The starting design was a 79-residue minibinder that lay against a DUF4878 domain-containing protein from Cardiobacterium, touching it through two helices and a loop. Nothing was measured in a laboratory: all structures and outcomes were computed.

Target sequence: MKNTLHALALTLAAFIIAACGDSQPSSDPAEFIKTYVNETLNGDVEKVIAMTYFSPELLKKQNLSENEIKEKMRAATKDMRAEMEKAKGFERVIIHEVSYNDDGDKARVSFTIKMKDGNSKQDAIPLIKIDGKWRAGE

Starting binder sequence: NPPLSPLEKLQAKVAAEFELIGGFTFDLDDDNFEDVLEELGVDVDVDVDDDDEDLDKIVRKIAAKLFMRWLNSPDDDDN

In silico complex, binder last:
């Protein structure tokens, strides 16, 4: 087992205090990512798409247009959901840490995905603030 | 060394597809991709033609299975 979750948990209080010490953005990065992951795993892919930043780097990496990526996201999510239905499914997301860059327009949120069968997996997703609103990506 | 093998090309396409599911991190760590495909019950000929439409469907199905494998941890005894 990787110990990244322990290290992130140990620093959680410091990052939470820093986030709580500032004016709240129009949406809280922790709540944004909680929604984003919930919608990806057990919700509305169109909401996930609306919450995603389709960066030039992403388009280049995928070698696709923005619309082509959106169609692939729809198809990929559908196939993932078909696999999810074979299992007991997703239970909840536990948010651990939010970290910001110096300018406050980028963040990274770490979390754990809990499955109904007791399994869990830790990951992190970057966010970028565009026109006052957070989107997943960088 | 030659260009990417058919298996290496497939792995790269699967990694790209996996990331389209919410941008989660694709990481096989210690696992060999061919062994993981066998574990998942996926029987893909490593000399698969680059027919875009059929390959796209195969890649998407592998990525979905890998995503569930990732969520269910590495042990097969997990129910």
């Amino acid at each position: 087992m990787k110990n990244t979750l322990h290290a992130l948990a140990l620093t959680l209080a410091a990052f939470i205090i820093a986030a709580c010490g500032d004016s709240q953005p129009s949406s809280d990065p922790a709540e944004f990512i909680k929604t984003y992951v919930n919608e990806t795993l057990n919700g509305d892919v169109e909401k996930v798409i609306a919450m995603t930043y389709f960066s030039p780097e992403l388009l280049k990496k995928q070698n696709l247009s923005e619309n082509e990526i959106k169609e692939k996201m729809r198809a990929a999510t559908k196939d993932m959901r078909a696999e999810m239905e074979k299992a007991k499914g997703f239970e909840r997301v536990i948010i651990h840490e939010v970290s910001y860059n110096d300018d406050g327009d980028k963040a990274r949120v770490s979390f754990t995905i809990k499955m109904k069968d007791g399994n869990s997996k830790q990951d992190a997703i970057p966010l970028i603030k565009i026109d006052g609103k957070w989107r997943a990506g960088e | 060394n030659p260009p990417l093998s058919p298996l290496e090309k497939l792995q790269a396409k699967v990694a790209a597809e996996f990331e389209l599911i919410g941008g989660f991190t694709f990481d096989l760590d210690d696992d060999n991709f061919e062994d993981v495909l066998e574990e998942l019950g996926v029987d893909v000929d490593v000399d698969v033609d680059d027919d875009d439409e059929d390959l796209d469907k195969i890649v998407r199905k592998i990525a979905a299975k890998l995503f569930m494998r990732w969520l269910n941890s590495p042990d097969d005894d997990d129910n």

On binder helix 1, L20 rested against target Q62, K72 and M73, and I21 against target A76 and M80, while E17 and E19 formed salt bridges with target K72 and K61. In the following loop, G22 and T25 hydrogen-bonded to target Y36 and D123, and F24 sat among target V37, F111, I113, D123 and I125. Helix 4 paired R60 and K65 with target D79 and E83 and presented the hydrophobic F67, M68, W70 and L71. Each round modified the best design so far, called the baseline.

## Round 1: The end of helix 4

N72→R left computed binding essentially unchanged. The backbone hydrogen bond to target N119 disappeared, and the arginine only grazed target A87, D117 and N119. The starting design remained the baseline.

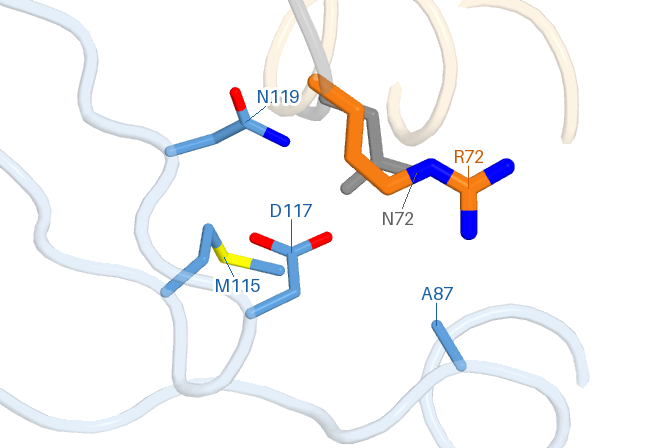
N72→R, with the old side chain in gray, the new one in orange, and target A87, M115, D117 and N119 in blue. Dashes in these pictures mark polar contacts in a single prediction; the text goes by what most predictions agree on, which may be fewer bonds.

## Round 2: Positions 17, 67 and 72

E17→A, F67→R and N72→L together scored far below the baseline. Alanine gave up the salt bridge to target K72, and R67 kept target M80 but lost L41. L72 retained the backbone bond to target N119 and reached A87. A charge on a hydrophobic patch was a plausible cost, although no substitution was isolated here.

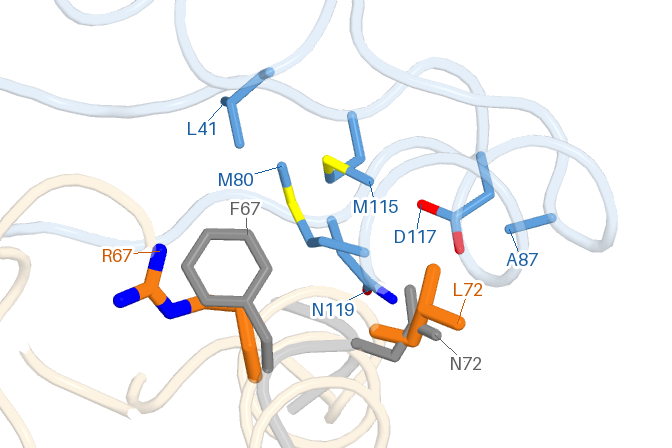
N72→L and F67→R with target L41, M80, A87 and N119.

## Round 3: The tail

With D78→L, the design scored about level with the baseline. Neither side chain held a lasting contact with the target, and a new hydrogen bond from binder D75 to the backbone of target Q122 brought no evident benefit.

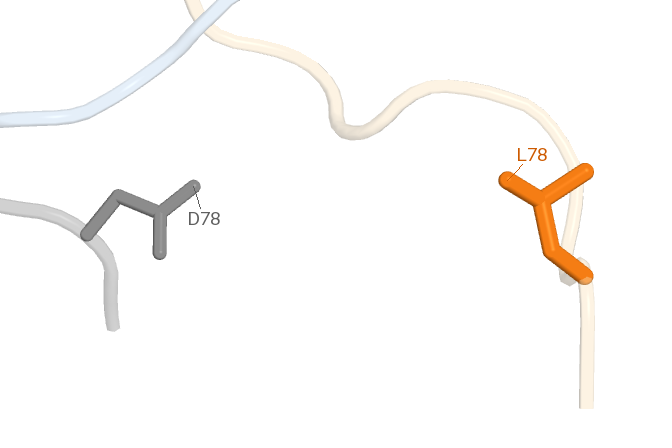
D78→L, with the old binder laid onto the new pose and no target residue close enough to draw.

## Round 4: Histidine at 67

F67→H gave a poorer predicted binder. Phenylalanine had spanned target L41 and M80, whereas histidine only brushed M80. Binder F24 picked up target T40 and L41, but G22 lost its bond to target Y36. The smaller, more polar ring probably covered this hydrophobic surface less well.

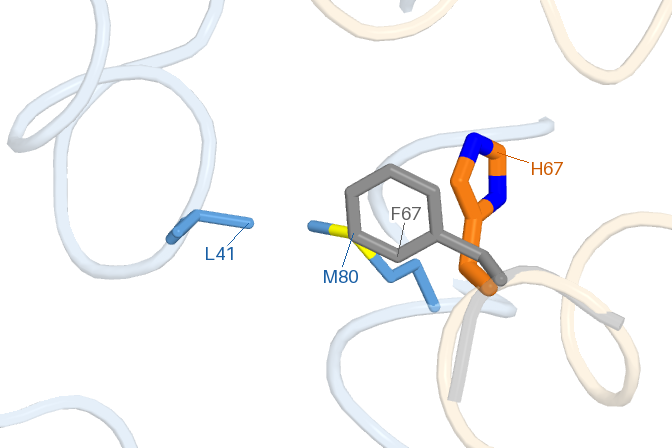
F67→H beside target L41 and M80.

## Round 5: Positions 22, 50 and 68

Computed binding went down sharply with G22→K, D50→V and M68→A. The binder shifted, and K22 met target T52 and Y53 instead of Y36. A68 kept target E83 but no longer reached M84, while position 50 stayed out of contact. Either the bulkier loop or the shortened helix side chain could have contributed.

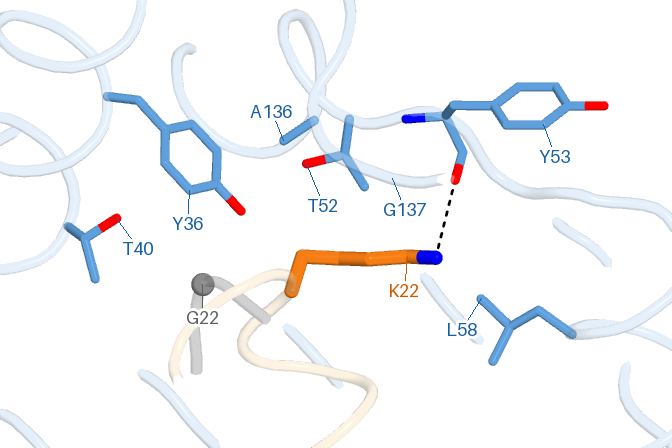
G22→K with nearby target residues, including Y36, T52 and Y53.

## Round 6: Positions 16, 67 and 78

The combination of A16→G, F67→L and D78→M was computed to be unfavorable. G16 preserved the backbone bond to target Q62, and M78 made no stable contact. L67 touched target M80 but, like arginine and histidine, missed L41. This suggested that hydrophobicity without phenylalanine's reach was insufficient, though glycine may also have loosened helix 1.

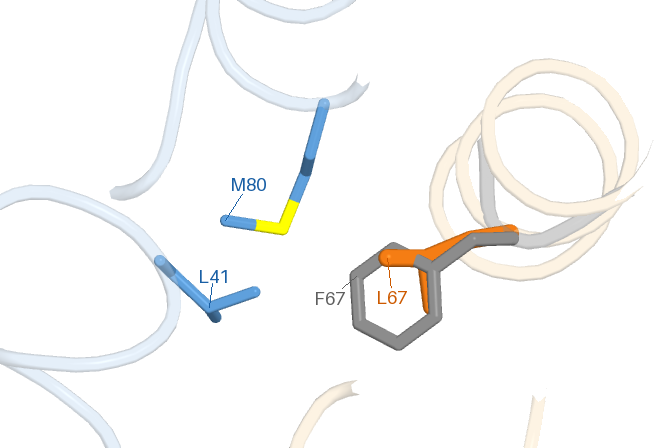
F67→L beside target L41 and M80.

## Round 7: Aspartate at 71

The L71→D variant was predicted to bind worse. Leucine's packing against target I113 and M115 gave way to a hydrogen bond between the binder backbone and that of target S120, and neighboring binder W70 changed partners. A short, charged side chain appeared ill suited to this nonpolar site.

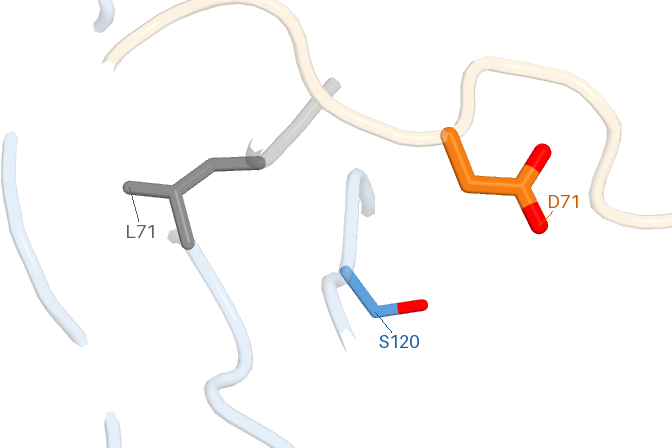
L71→D near target S120, with the old binder laid onto the new pose.

## Round 8: Positions 11, 31 and 33

Q11→K, D31→E and F33→L were computed to be roughly neutral as a group. None of these positions engaged the target before or after. Elsewhere, binder D56 replaced E17 as the salt-bridge partner of target K72.

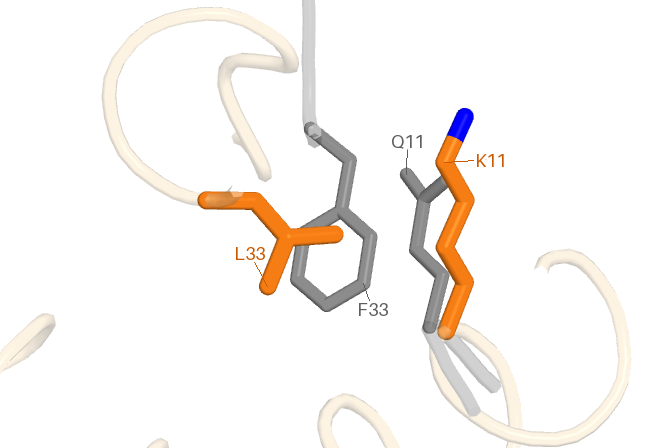
Q11→K and F33→L, with no target residue near enough to show.

## Round 9: Positions 21, 24 and 78

I21→M, F24→W and D78→N produced a much poorer predicted binder. Position 21 traded packing against target A76 and M80 for a backbone bond to Y36. W24 kept most of phenylalanine's partners, and N78 stayed free. The pose moved, separating binder L20 from target M73, perhaps to accommodate the larger ring, though the methionine could equally have been responsible.

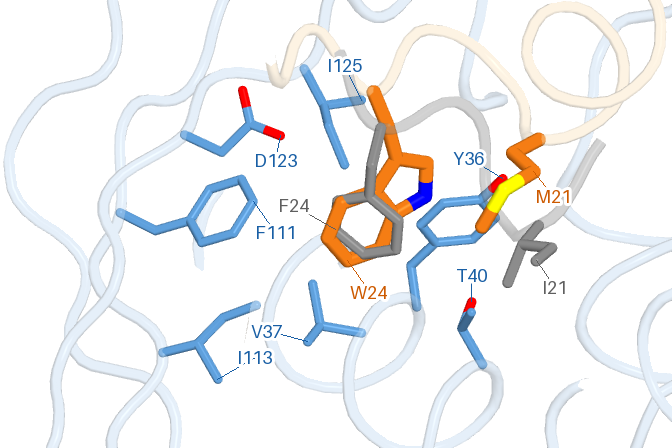
F24→W and I21→M among target Y36, V37, T40, F111, I113 and I125.

## Round 10: Asparagine at 64

A64→N scored below the baseline. Asparagine kept alanine's contact with target D79 and added M80, but binder I21 lost target A76 and M80, and binder L20 lost target M73. The extra bulk may have displaced helix 1 from its hydrophobic partners.

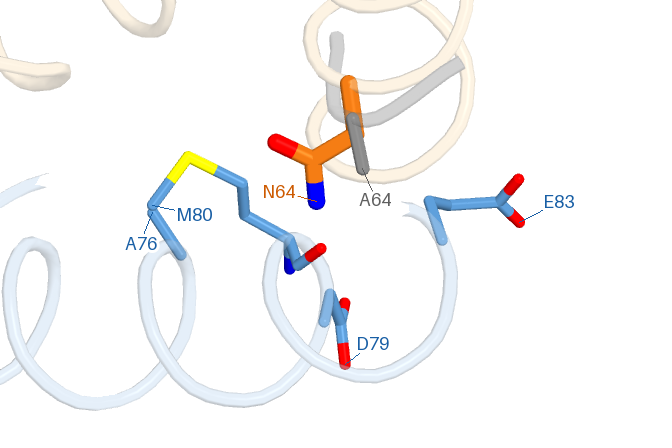
A64→N facing target A76, D79, M80 and E83.

## Round 11: Positions 22, 25 and 70

G22→N, T25→R and W70→N were predicted to make binding far worse. Originally, G22 had bonded to target Y36, T25 to target D123, and W70 had lain across target I113, K121 and D123. The variant could not be placed reliably, so its contacts offered no explanation.

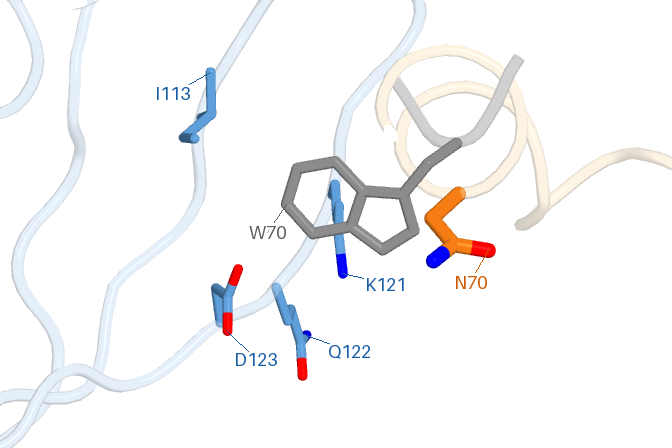
W70→N with target I113, K121, Q122 and D123.

## Round 12: Positions 20, 73 and 78

Computed binding fell steeply with L20→E, S73→W and D78→H, and the binder's placement was uncertain. Of the original residues, only L20 had been well seated, against target Q62, K72 and M73. Putting a charge there was a plausible but unproven cause.

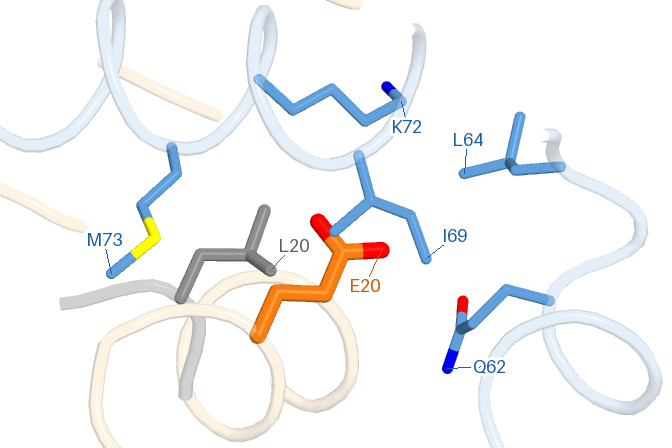
L20→E with target Q62, L64, I69, K72 and M73.

## Round 13: Positions 25, 65 and 70

A design carrying T25→E, K65→Y and W70→E scored far below the baseline, again without a trustworthy arrangement. It removed the lysine paired with target E83 and placed acids at both positions 25 and 70, which had contacted target D123. Charge repulsion and lost aromatic packing were possible reasons.

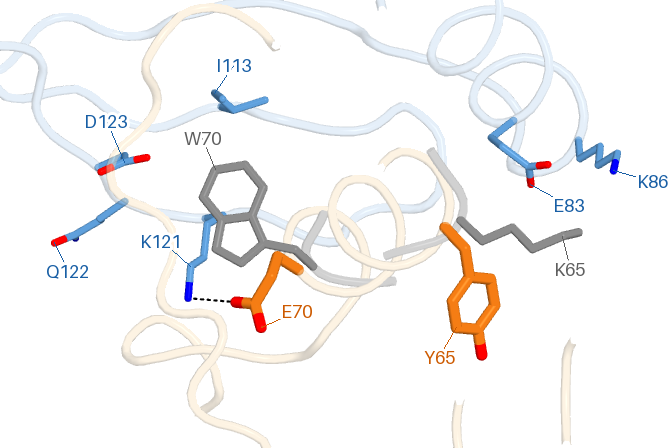
W70→E and K65→Y with target E83, K86, I113, K121 and D123.

## Round 14: Positions 56, 65 and 72

D56→E, K65→L and N72→S made little difference to predicted binding. E56 held no contact, and S72 only skimmed target N119. L65 leaned on target E83, giving up the salt bridge but also removing a positive charge near target K86, effects that may have offset each other.

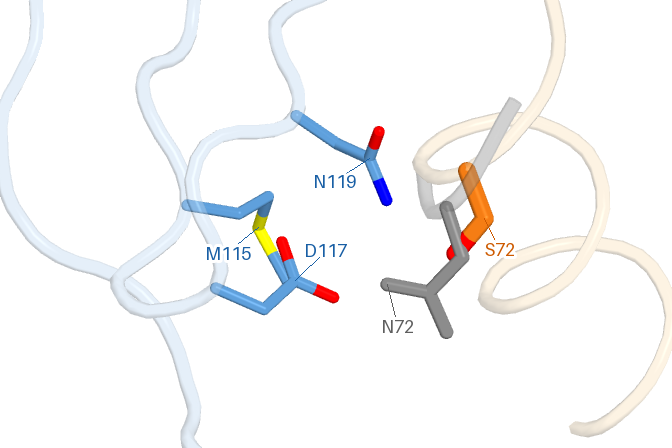
N72→S near target M115, D117 and N119.

## Round 15: Leucine at 17

E17→L scored on a par with the baseline, which was still the starting design. Packing against target A76 replaced the salt bridge to target K72, suggesting that this charge pair was replaceable.

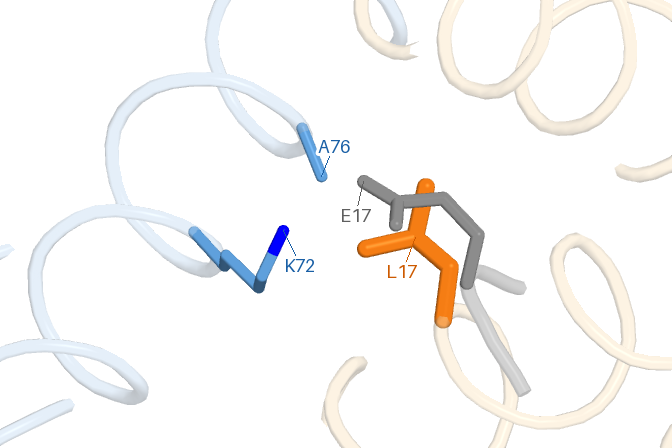
E17→L beside target K72 and A76.

## Round 16: Phenylalanine at 20

L20→F gave a better predicted binder. The ring kept leucine's contacts with target Q62, K72 and M73 and extended to L64 and I69. Fuller occupation of this hydrophobic site apparently outweighed losses elsewhere, including the bond from binder G22 to target Y36. This variant became the baseline.

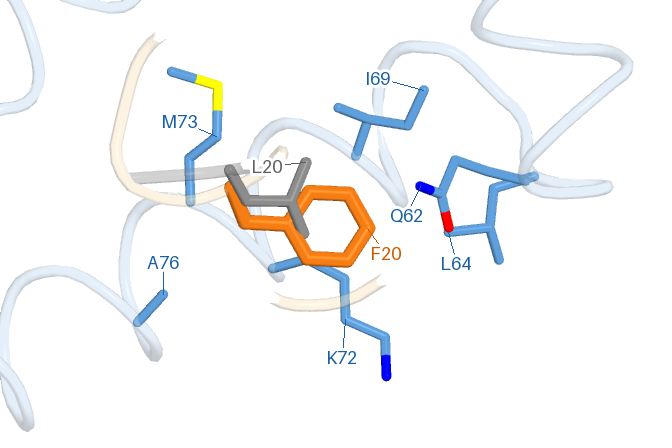
L20→F among target Q62, L64, I69, K72, M73 and A76.

## Round 17: Positions 23, 68 and 72

Adding G23→S, M68→V and N72→R made computed binding go up, and all three were carried forward. Where glycine had hardly touched, S23 hydrogen-bonded to target Y36 and rested on I125. V68 retained target E83 and M84. R72 lay against target A87 and N119 and formed a salt bridge with D117. No single substitution could be credited, and N72→R alone had been neutral in the starting design.

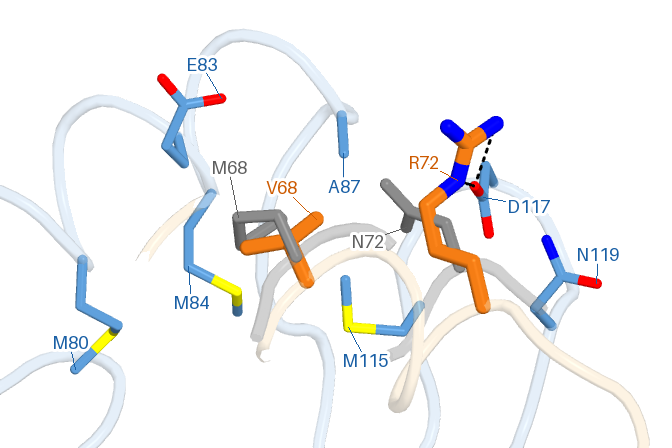
M68→V and N72→R with target E83, M84, A87, D117 and N119.

## Round 18: Lysine at 7

L7→K scored about the same as the new baseline and was not kept. This helix 1 position made no persistent target contact with either side chain.

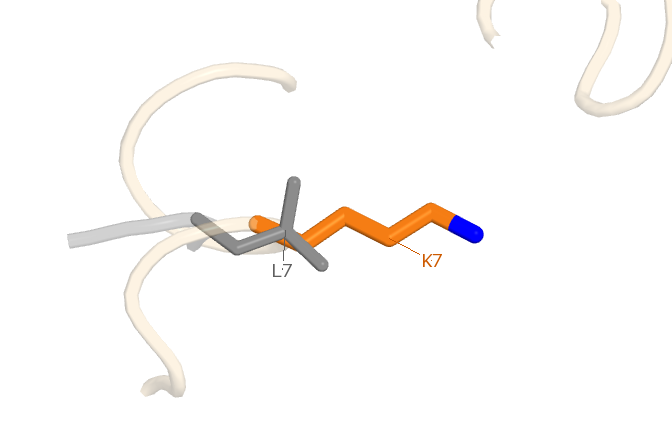
L7→K, with no target residue within drawing distance.

## Round 19: Positions 23, 27 and 48

Computed binding held steady with S23→G, D27→Q and V48→L, so the baseline stood. Glycine kept the backbone bond to target Y36 but lost the side-chain bond and the packing against target I125. Positions 27 and 48 remained out of contact. The serine side chain therefore seemed inessential to the gain in round 17.

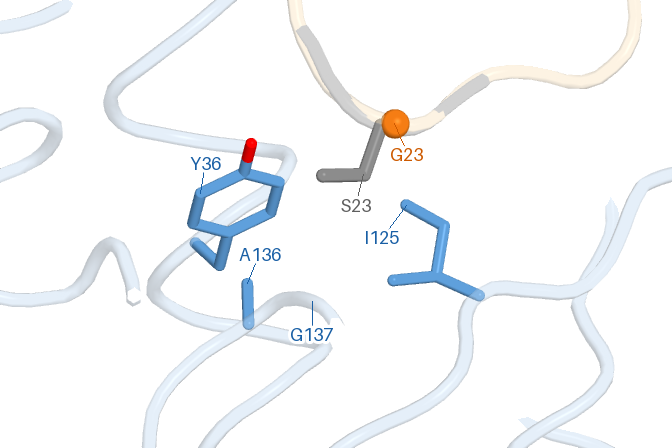
S23→G near target Y36, I125, A136 and G137.

## What the predictions favor

The best design overall came from round 17 and carried L20→F, G23→S, M68→V and N72→R. It was predicted to bind better than the start, with a confidently modelled interface.

Final binder sequence: NPPLSPLEKLQAKVAAEFEFIGSFTFDLDDDNFEDVLEELGVDVDVDVDDDDEDLDKIVRKIAAKLFVRWLRSPDDDDN

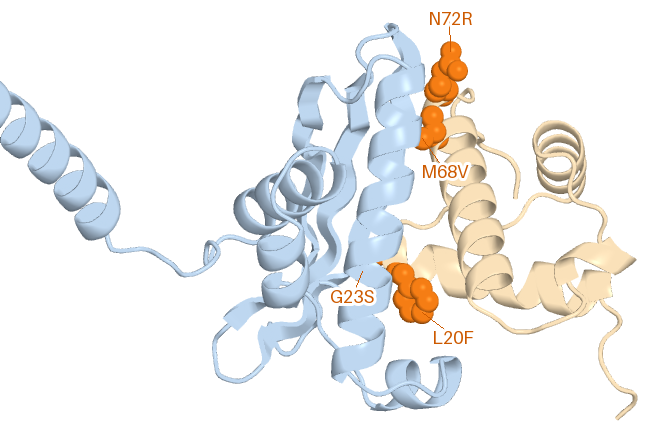
The final complex, with the target in pale blue, the binder in pale orange and side chains that differ from the start as orange spheres.

Against this target, the predictions favored well-fitted hydrophobic side chains. Single substitutions gave the clearest support for phenylalanine at binder position 20, reaching target L64 and I69; phenylalanine at 67, spanning target L41 and M80; leucine at 71, against target I113 and M115; and a small residue such as alanine at 64. Combined substitutions suggested, less firmly, keeping binder I21 and G22, the aromatic F24 and W70 against the target's strands, and T25 as a hydrogen-bond partner for target D123. At binder position 68, valine sufficed to reach target M84.

Around this core, binder E19, D56, R60, K65, R72 and D75 paired with opposite charges on the target, although positions 56, 65 and 72 tolerated replacement. Changes confined to noncontacting positions offered no gain. The predictions argued mainly against polar or charged residues at the hydrophobic anchors, extra bulk at 64 and, more tentatively, larger side chains at 22 and 24.